Mutating a nanobody against a Streptomyces N-acetyltransferase

The target is an N-acetyltransferase from Streptomyces: MTREVTGNTGASMTVELDGGSPMSSYTVRRADRTSLGTADFVVVSDVREERIFFCTEVYQDVGRRDLVELLVRKALADSIRENVTVVPMCPMFARHLRENGDSFVASGGVFREPVPDDMDVITRAAFGAGVAGVAGVAE

The starting nanobody, numbered sequentially along the chain rather than by an antibody scheme: QWQLVESGGGLVQAGGSLRLSCTASGFTLSRSITGWYRQTAGNEREWVAFIFPGDPPVYADSVKGRFTISRDNAKNTVYLQMNSLKPEDTAVYYCAALDQRTKRDSWGQGTPVTVSS

Modelled complex:
């Protein structure tokens, strides 16, 4: 799911979903394919799919705010289109939704506050083989 | 070689304190999701406290208010200050780190903590 956008510098950039298991990432890239940052999430598929956004990092200081905004806006737009709930554990998503949550909901978006159990999901995704005691196999 | 080395475990009486250290070599903790797990015999490892890049620390409910995680980026080291220790805190404590860019995880070999009643 690729969308081409233009940043503050006028350069053409894309935000791409790099789907994966156990973790997925939105990546903002320059035309030459250089990764400029990511927004990482894990999926909970209980009754309705939820995406827990837990870490957003941009790799350059120039245009940092715009790069974060590109990542957050793309991820939130996709959540509306795909009818999934956003869990904003990452402060950048949390700040955005604190400021724009009414607009997001009016556009069909759904989000909920993080709960302690969400941290279990994140750490199992990040460290799963080590948590389950099969770490020797992973080496 | 990417390595995490823990230290600071030991035997302590209930109500006491210990400070665990975890030093990384071969990679940088400031860009990593880093924290501590603990494990008792016959059980899975359970998360204790974690630092995410750019975020405040997060703590498991069982240790909140008693444990403090911190990071010294200059020393590439993460600390777990454990206060008001209880016998139920007895476990082997593991440092774990995930490099945010490569998504590779690393684990220390563990440092035992025993809290006597």
């Amino acid at each position: 799911m690729t969308r081409e956008v233009t940043g503050n510098t006028g350069a053409s950039m894309t935000v791409e979903l790099d789907g994966g298991s156990p973790m997925s990432s939105y990546t903002v890239r320059r035309a030459d394919r250089t990764s400029l940052g990511t927004a990482d999430f894990v999926v909970v598929s209980d009754v309705r799919e939820e995406r827990i956004f837990f870490c957003t990092e941009v790799y350059q200081d120039v245009g940092r705010r715009d790069l974060v905004e590109l990542l957050v806006r793309k991820a939130l737009a996709d959540s509306i289109r795909e009818n999934v709930t956003v869990v904003p554990m990452c402060p950048m998503f949390a700040r955005h939704l604190r400021e724009n949550g009414d607009s997001f909901v009016a556009s069909g978006g759904v989000f909920r506050e993080p709960v302690p159990d969400d941290m279990d999901v994140i750490t199992r995704a990040a460290f799963g083989a080590g948590v389950a005691g099969v770490a020797g196999v992973a080496e | 070689q990417w390595q995490l080395v823990e230290s600071g475990g030991g035997l302590v009486q209930a109500g006491g304190s210990l400070r665990l250290s975890c030093t990384a070599s071969g990679f940088t903790l400031s860009r990593s999701i880093t924290g501590w797990y603990r494990q008792t015999a016959g059980n899975e490892r359970e998360w204790v406290a974690f630092i995410f890049p750019g975020d405040p620390p997060v703590y498991a409910d069982s240790v909140k208010g008693r444990f403090t995680i911190s990071r010294d980026n200059a020393k590439n080291t993460v600390y777990l200050q454990m206060n008001s220790l209880k016998p139920e805190d007895t476990a082997v404590y593991y440092c774990a780190a995930l490099d945010q860019r490569t998504k590779r995880d690393s684990w220390g070999q563990g440092t035992p903590v025993t809290v006597s009643s």

All structures and outcomes here are computed predictions, not measurements, and real binding may differ.

The first mutant combines R31N in CDR1 with R101L and K103N in CDR3. We'd expect it to bind far more weakly than the starting design. In the starting complex, binder Lys103 lies against target Met23 and forms a salt bridge with target Asp40, while binder Arg101 rests on target Tyr59 and binder Arg31 only grazes target Glu57. The mutant cannot be placed reliably on the target, so its contacts are unknown. Removing three positive charges near an acidic patch is a plausible cause, but no single mutation can be blamed. The starting sequence remains the working design.

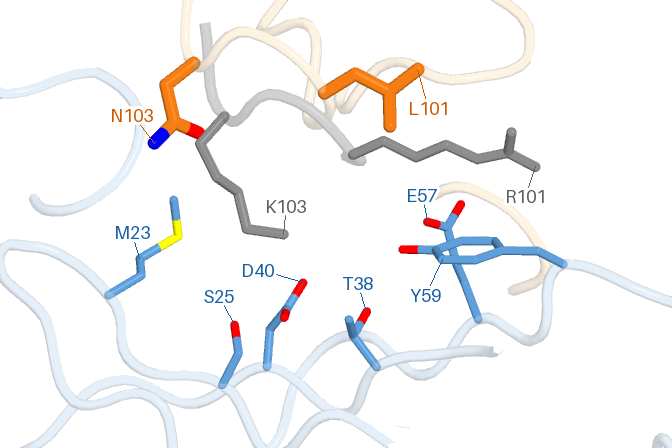
Binder mutations K103N and R101L, with old side chains in gray, new ones in orange, and target residues including Met23, Asp40 and Tyr59 in blue. Dashes in these pictures mark polar contacts in a single prediction; the description keeps to bonds found in a majority of the models.

The next mutant carries F52Y alone, in CDR2. In the prediction it looks like a far worse binder than the working design. Binder Phe52 sits among target Phe54, Met119 and Ile122, a hydrophobic patch where a strand meets a helix. With tyrosine there, no dependable bound arrangement emerges. The only addition is a hydroxyl, which suggests that the site lacks either room for it or a partner to repay the cost of burying it. Phe52 stays.

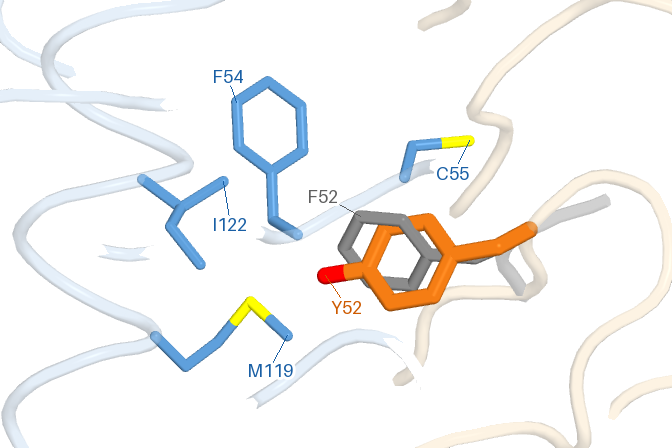
Binder mutation F52Y beside target Phe54, Cys55, Met119 and Ile122.

F50Y in CDR2 comes together with A96S and K103W in CDR3. This mutant's affinity is estimated to be far lower than that of the working design. Binder Phe50 covers Met119, Thr123 and Phe127 along one face of the target helix, and binder Ala96 also meets that Phe127. The mutant has no trustworthy pose to inspect. Two new hydroxyls on a largely nonpolar surface could be costly, as could a bulky tryptophan replacing the lysine next to target Asp40. None of the three is kept.

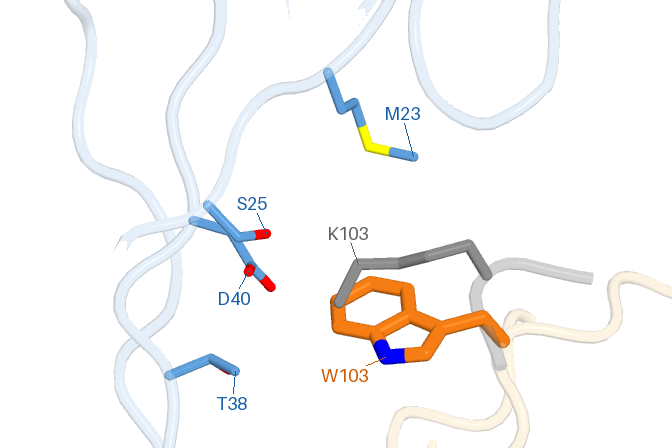
Binder mutation K103W near target Met23, Ser25, Thr38 and Asp40, with the mutant laid onto the working design's pose.

P56N is a single mutation in CDR2, and we'd expect binding to be stronger than the working design's. Binder Pro56 has no lasting contact with the target, whereas Asn56 settles against target Pro91. In exchange, binder Asp55 leaves that proline and binder Phe52 loses touch with target Ile122. Releasing the backbone from proline's ring may let the loop sit more comfortably, though the contacts alone do not explain the gain. P56N enters the working design.

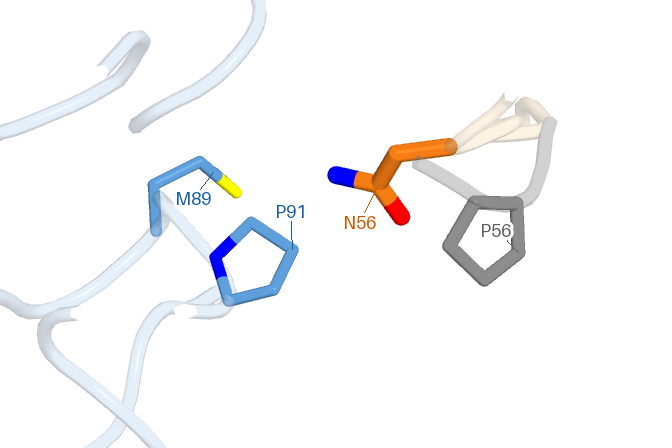
Binder mutation P56N with target Met89 and Pro91.

Q100P, K103R and D105P all fall in CDR3. As modelled, this mutant looks like a worse binder than the working design. Binder Gln100 hydrogen bonds to target Thr38 and Asp40 and lies against target Cys55 and Glu57, while Pro100 merely brushes Asp40. Binder Arg103 keeps the contact with target Met23 but trades the lysine's salt bridge for a hydrogen bond to target Ser25. Binder Pro105 rests on target Phe127 as the aspartate does. The nearly vacated site at position 100 seems the likeliest cost, although it is not tested alone. The working design is unchanged.

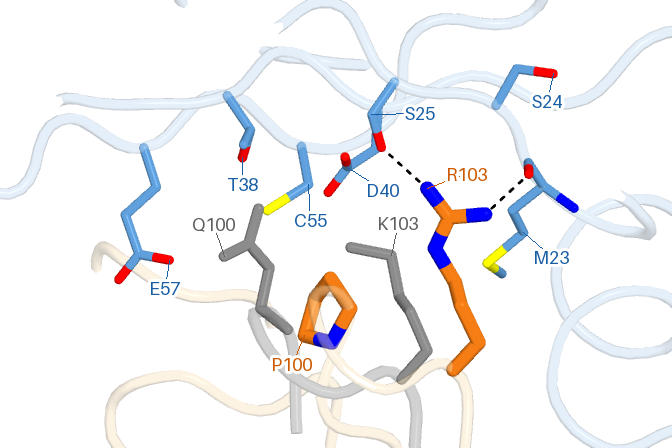
Binder mutations K103R and Q100P with target Met23, Ser25, Thr38, Asp40, Cys55 and Glu57.

The next mutant joins P53A in CDR2 to A97L and L98I in CDR3. Its affinity is estimated to be far below the working design's. Binder Pro53 touches target Cys55, and Ala53 touches target Glu57 instead. Binder position 97 hardly reaches target Phe127 with either side chain, and Ile98 meets the same target residues as Leu98: Met23, Ala126 and Phe127. Binder Lys103 even gains a hydrogen bond to target Ser25. These contacts do not account for so large a drop, which might come from altered loop shape or internal packing. All three mutations are dropped.

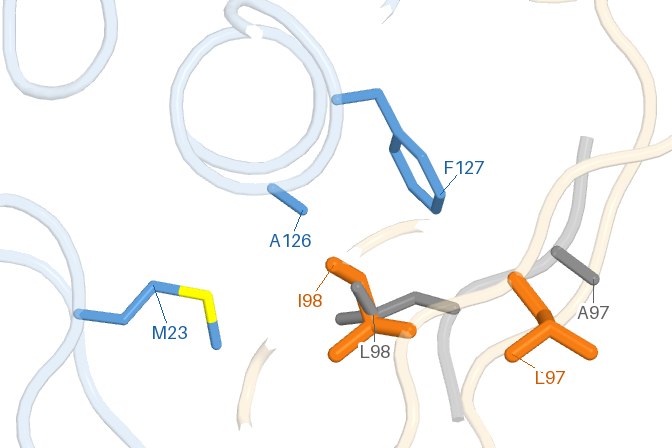
Binder mutations L98I and A97L near target Met23, Ala126 and Phe127.

G54L adds a side chain in CDR2. For this mutant we'd expect binding on par with the working design's. Binder Gly54 makes no consistent contact, while Leu54 reaches target Met92. Leucine and methionine are compatible nonpolar partners, but any benefit may be too small to register or be offset by losing glycine's backbone freedom. The working design keeps its glycine.

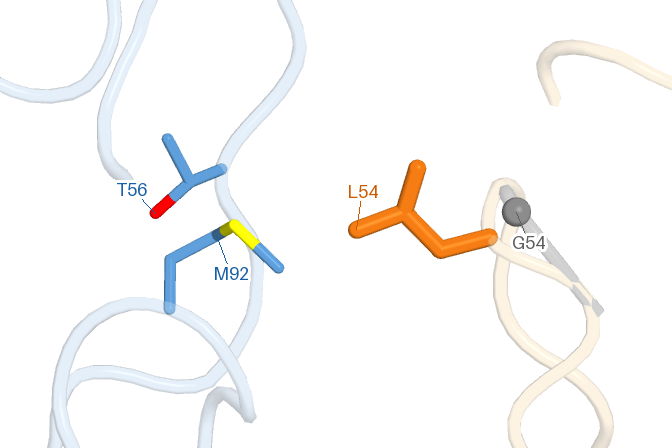
Binder mutation G54L with target Thr56 and Met92.

R31H, F50H, Q100V and R101N span all three CDRs. The predicted result looks like a far worse binder than the working design. Before mutation, binder Arg31 and Arg101 lie against target Glu57 and Tyr59 respectively, binder Gln100 hydrogen bonds to target Thr38 and Asp40, and binder Phe50 covers the target helix. Afterwards the placement is too uncertain to read contacts from. A smaller, more polar ring at position 50 and less positive charge near target Glu57 could both contribute. The mutant is set aside.

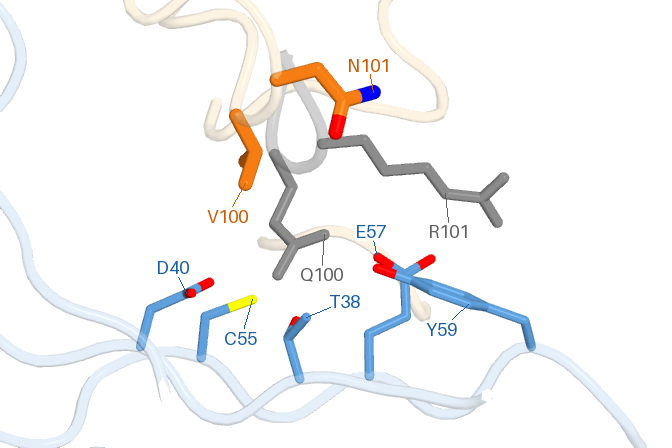
Binder mutations Q100V and R101N with target Thr38, Asp40, Cys55, Glu57 and Tyr59.

F52W and P53I in CDR2 are combined with L98F and D105R in CDR3. Affinity is estimated to be much lower than that of the working design. Binder Trp52 keeps target Phe54 and Met119, adds target Met89 and hydrogen bonds to the Phe54 backbone, while binder position 53 shifts from target Cys55 to Glu57. Binder Phe98 retains the leucine's partners, and binder Arg105 adds hydrogen bonds to the backbone of target Ala125 and Ala126. Elsewhere, framework Tyr37 loses its bond to the backbone of target Thr123. The larger side chains may disturb the overall fit, but the contacts give no clear cause, and added hydrogen bonds evidently do not guarantee a better prediction. Nothing is carried forward.

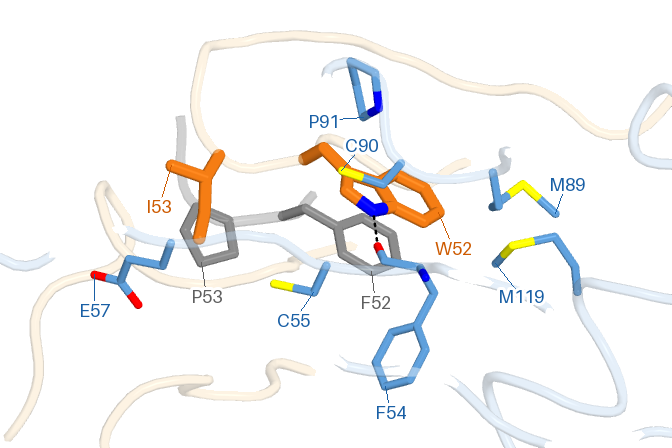
Binder mutations F52W and P53I among target Phe54, Cys55, Glu57, Met89 and Met119.

I33L in CDR1 comes with L98F and Q100I in CDR3. Here we'd expect stronger binding than the working design's. Binder Ile33 lies on target Phe54 and Cys55, whereas Leu33 only skims the target helix. Binder Ile100 now covers those two strand residues, giving up the glutamine's hydrogen bonds, and binder Phe98 sets a larger, aromatic surface against target Met23, Ala126 and Phe127. Binder Phe52 also regains target Ile122. Better nonpolar packing may outweigh the polar losses, which include the salt bridge from binder Lys103 to target Asp40 and the bond from binder Tyr37 to the target backbone. The credit belongs to the set, and all three join the working design.

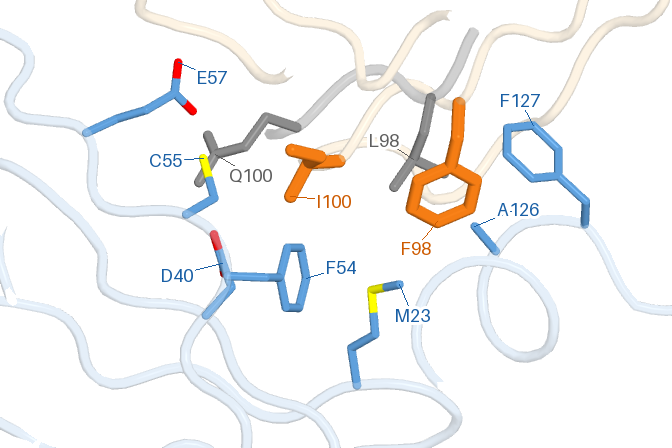
Binder mutations Q100I and L98F with target Met23, Asp40, Phe54, Cys55, Ala126 and Phe127.

The next mutant has D55G and V58A in CDR2, with K103R and D105P in CDR3. By prediction it looks like a better binder than the working design. Binder Lys103 by now scarcely reaches target Met23, but Arg103 lies against it and hydrogen bonds to its backbone and to target Ser25, as arginine's broad guanidinium group is well suited to do. Binder Ala58 and Pro105 keep their predecessors' contacts with target Met119 and Phe127 respectively, and position 55 stays out of steady contact. Binder Arg101 gains a salt bridge with target Glu57, although some framework contacts lapse. Removing two aspartates may also help near the target's acidic residues. All four mutations are kept. Since K103R and D105P appear in the earlier unfavorable mutant with Q100P, suspicion there falls further on Pro100, though the backgrounds differ.

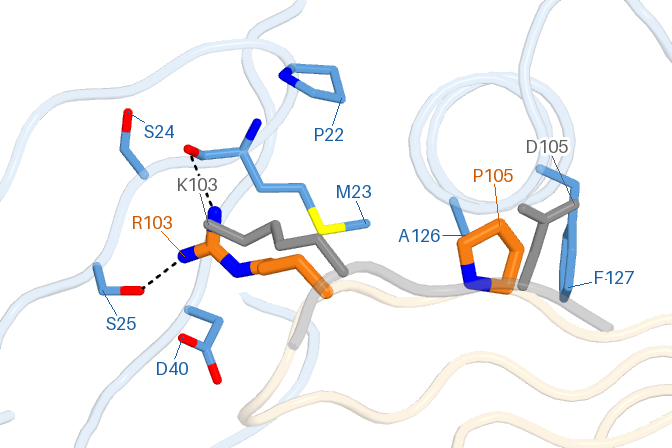
Binder mutations K103R and D105P with target Met23, Ser25, Asp40, Ala126 and Phe127.

R31P and L33D in CDR1 are tried with F50Y in CDR2 and A97F in CDR3. The estimated affinity is far lower than the working design's. Of the four binder residues replaced, only Phe50 is firmly engaged, on target Met119, Thr123 and Phe127. No convincing complex is predicted for the mutant. Binder Asp33 would put a charge beside the helix's nonpolar face, and Tyr50 again adds a hydroxyl there, but changes in loop shape from the other two mutations cannot be excluded. The working design stands.

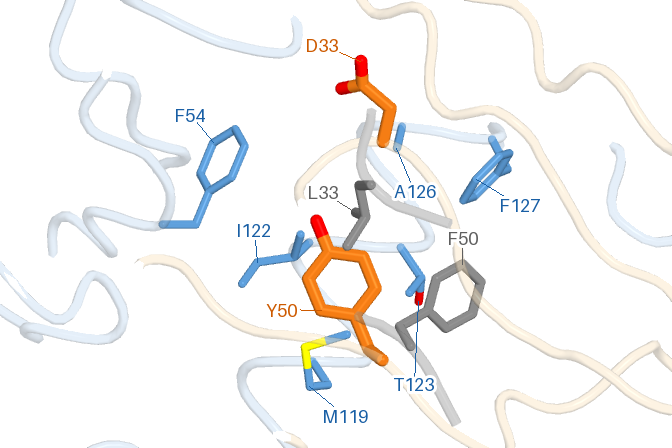
Binder mutations F50Y and L33D near target Phe54, Met119, Ile122, Thr123 and Phe127, with the mutant superimposed on the working design's pose.

G54L in CDR2 is now paired with D99V in CDR3. We'd expect this mutant to bind more strongly than the working design. Where the glycine makes no steady contact, binder Leu54 lies against both Pro91 and Met92 of the target. Binder position 99 has no lasting contact as either aspartate or valine. The salt bridge to target Glu57 passes from binder Arg101 to Arg31, and binder Phe52 loses target Ile122. Because G54L alone is neutral in the earlier design, the gain could reflect its changed surroundings, including the neighboring Gly55, or an indirect effect of D99V. Both mutations are adopted.

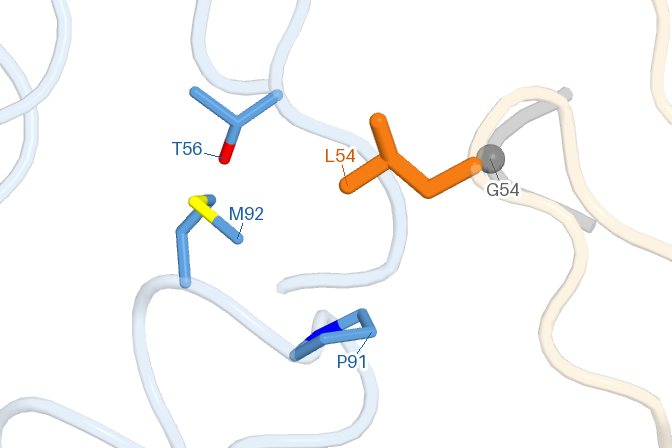
Binder mutation G54L with target Thr56, Pro91 and Met92.

P105W is a single mutation in CDR3. In the model it looks like a far worse binder than the working design. Binder Pro105 rests on target Phe127. Trp105 keeps that contact, extends onto target Ala126 and hydrogen bonds to its backbone, but binder Ala96 loses its own contact with Phe127. The large indole may wedge the surfaces apart, or the loop may miss proline's constraint. Pro105 stays.

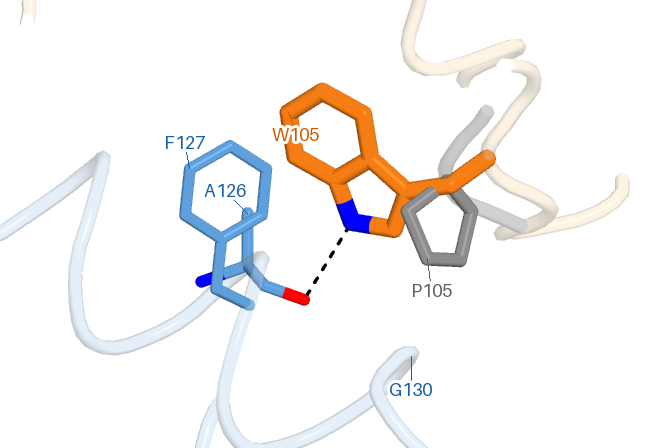
Binder mutation P105W with target Ala126, Phe127 and Gly130.

F52L in CDR2 is paired with F98H in CDR3. This mutant's affinity is estimated to be far lower than that of the working design. Binder Leu52 retains target Phe54 and Met119 and adds target Met89. Binder His98 retains target Met23, Ala126 and Phe127 and gains a hydrogen bond to the Ala126 backbone. Lost partners therefore do not explain the result. Leucine may fill a flat aromatic site poorly, and histidine may be too polar for its surroundings, but the two effects cannot be separated. Neither mutation is kept.

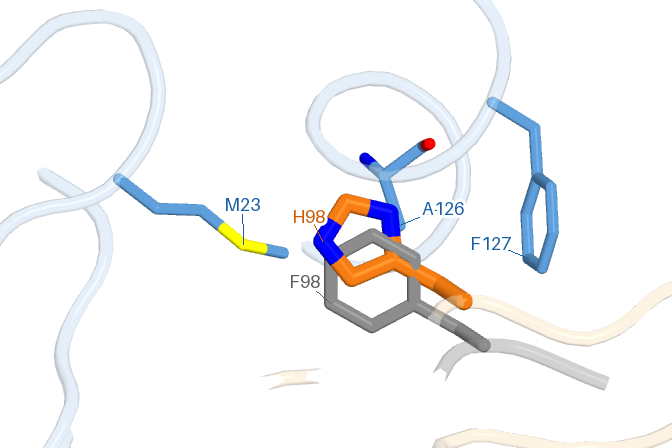
Binder mutation F98H with target Met23, Ala126 and Phe127.

The best design overall carries I33L, G54L, D55G, P56N, V58A, L98F, D99V, Q100I, K103R and D105P. It is predicted to bind far better than the starting nanobody, and its interface is modelled with confidence.

Its sequence is: QWQLVESGGGLVQAGGSLRLSCTASGFTLSRSLTGWYRQTAGNEREWVAFIFPLGNPAYADSVKGRFTISRDNAKNTVYLQMNSLKPEDTAVYYCAAFVIRTRRPSWGQGTPVTVSS

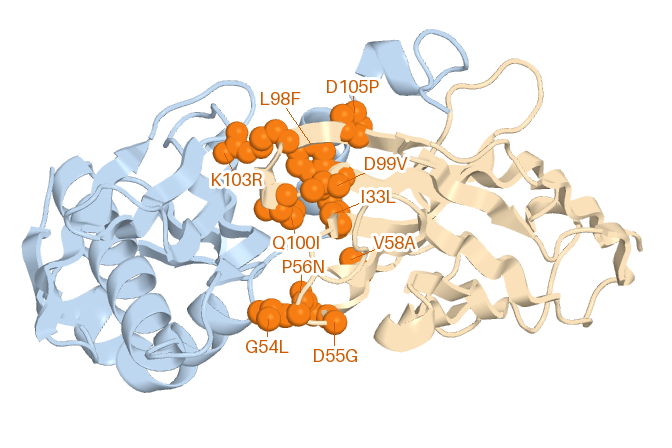
The whole final complex, with the target in pale blue, the binder in pale orange and side chains that differ from the start as orange spheres.

The predictions favor a binder that covers the target's helical face from Met119 to Phe127, and the adjoining Phe54 and Met23, with closely fitting nonpolar side chains. Phenylalanines at binder positions 50, 52 and 98 form the center of this surface, supported by Leu33 and the compact Ala58, Ala96 and Pro105. The framework takes part too: Tyr37 and Trp107 lie against target Phe127, and Trp47 rests on target Met119 while hydrogen bonding to target Asp120.

Around that center, the favored design has Ile100 and Pro53 against target Cys55, and Leu54 and Asn56 at the patch formed by target Pro91 and Met92. Arginines suit the polar rim, with binder Arg31 paired to target Glu57, binder Arg101 on target Tyr59, and binder Arg103 reaching target Met23, Ser25 and Asp40. Most of the adopted mutations arrive in groups, and only P56N shows a predicted gain on its own.

The clearest things to avoid, each tested alone, are tyrosine at binder position 52 and tryptophan at 105. With less certainty, the predictions also disfavor more polar residues at 33, 50, 96 and 98, other replacements for Phe52 or Pro53, bulk at 97, proline at 100, and stripping positive charge from the rim. They appear to reward a snug hydrophobic fit more reliably than extra hydrogen bonds.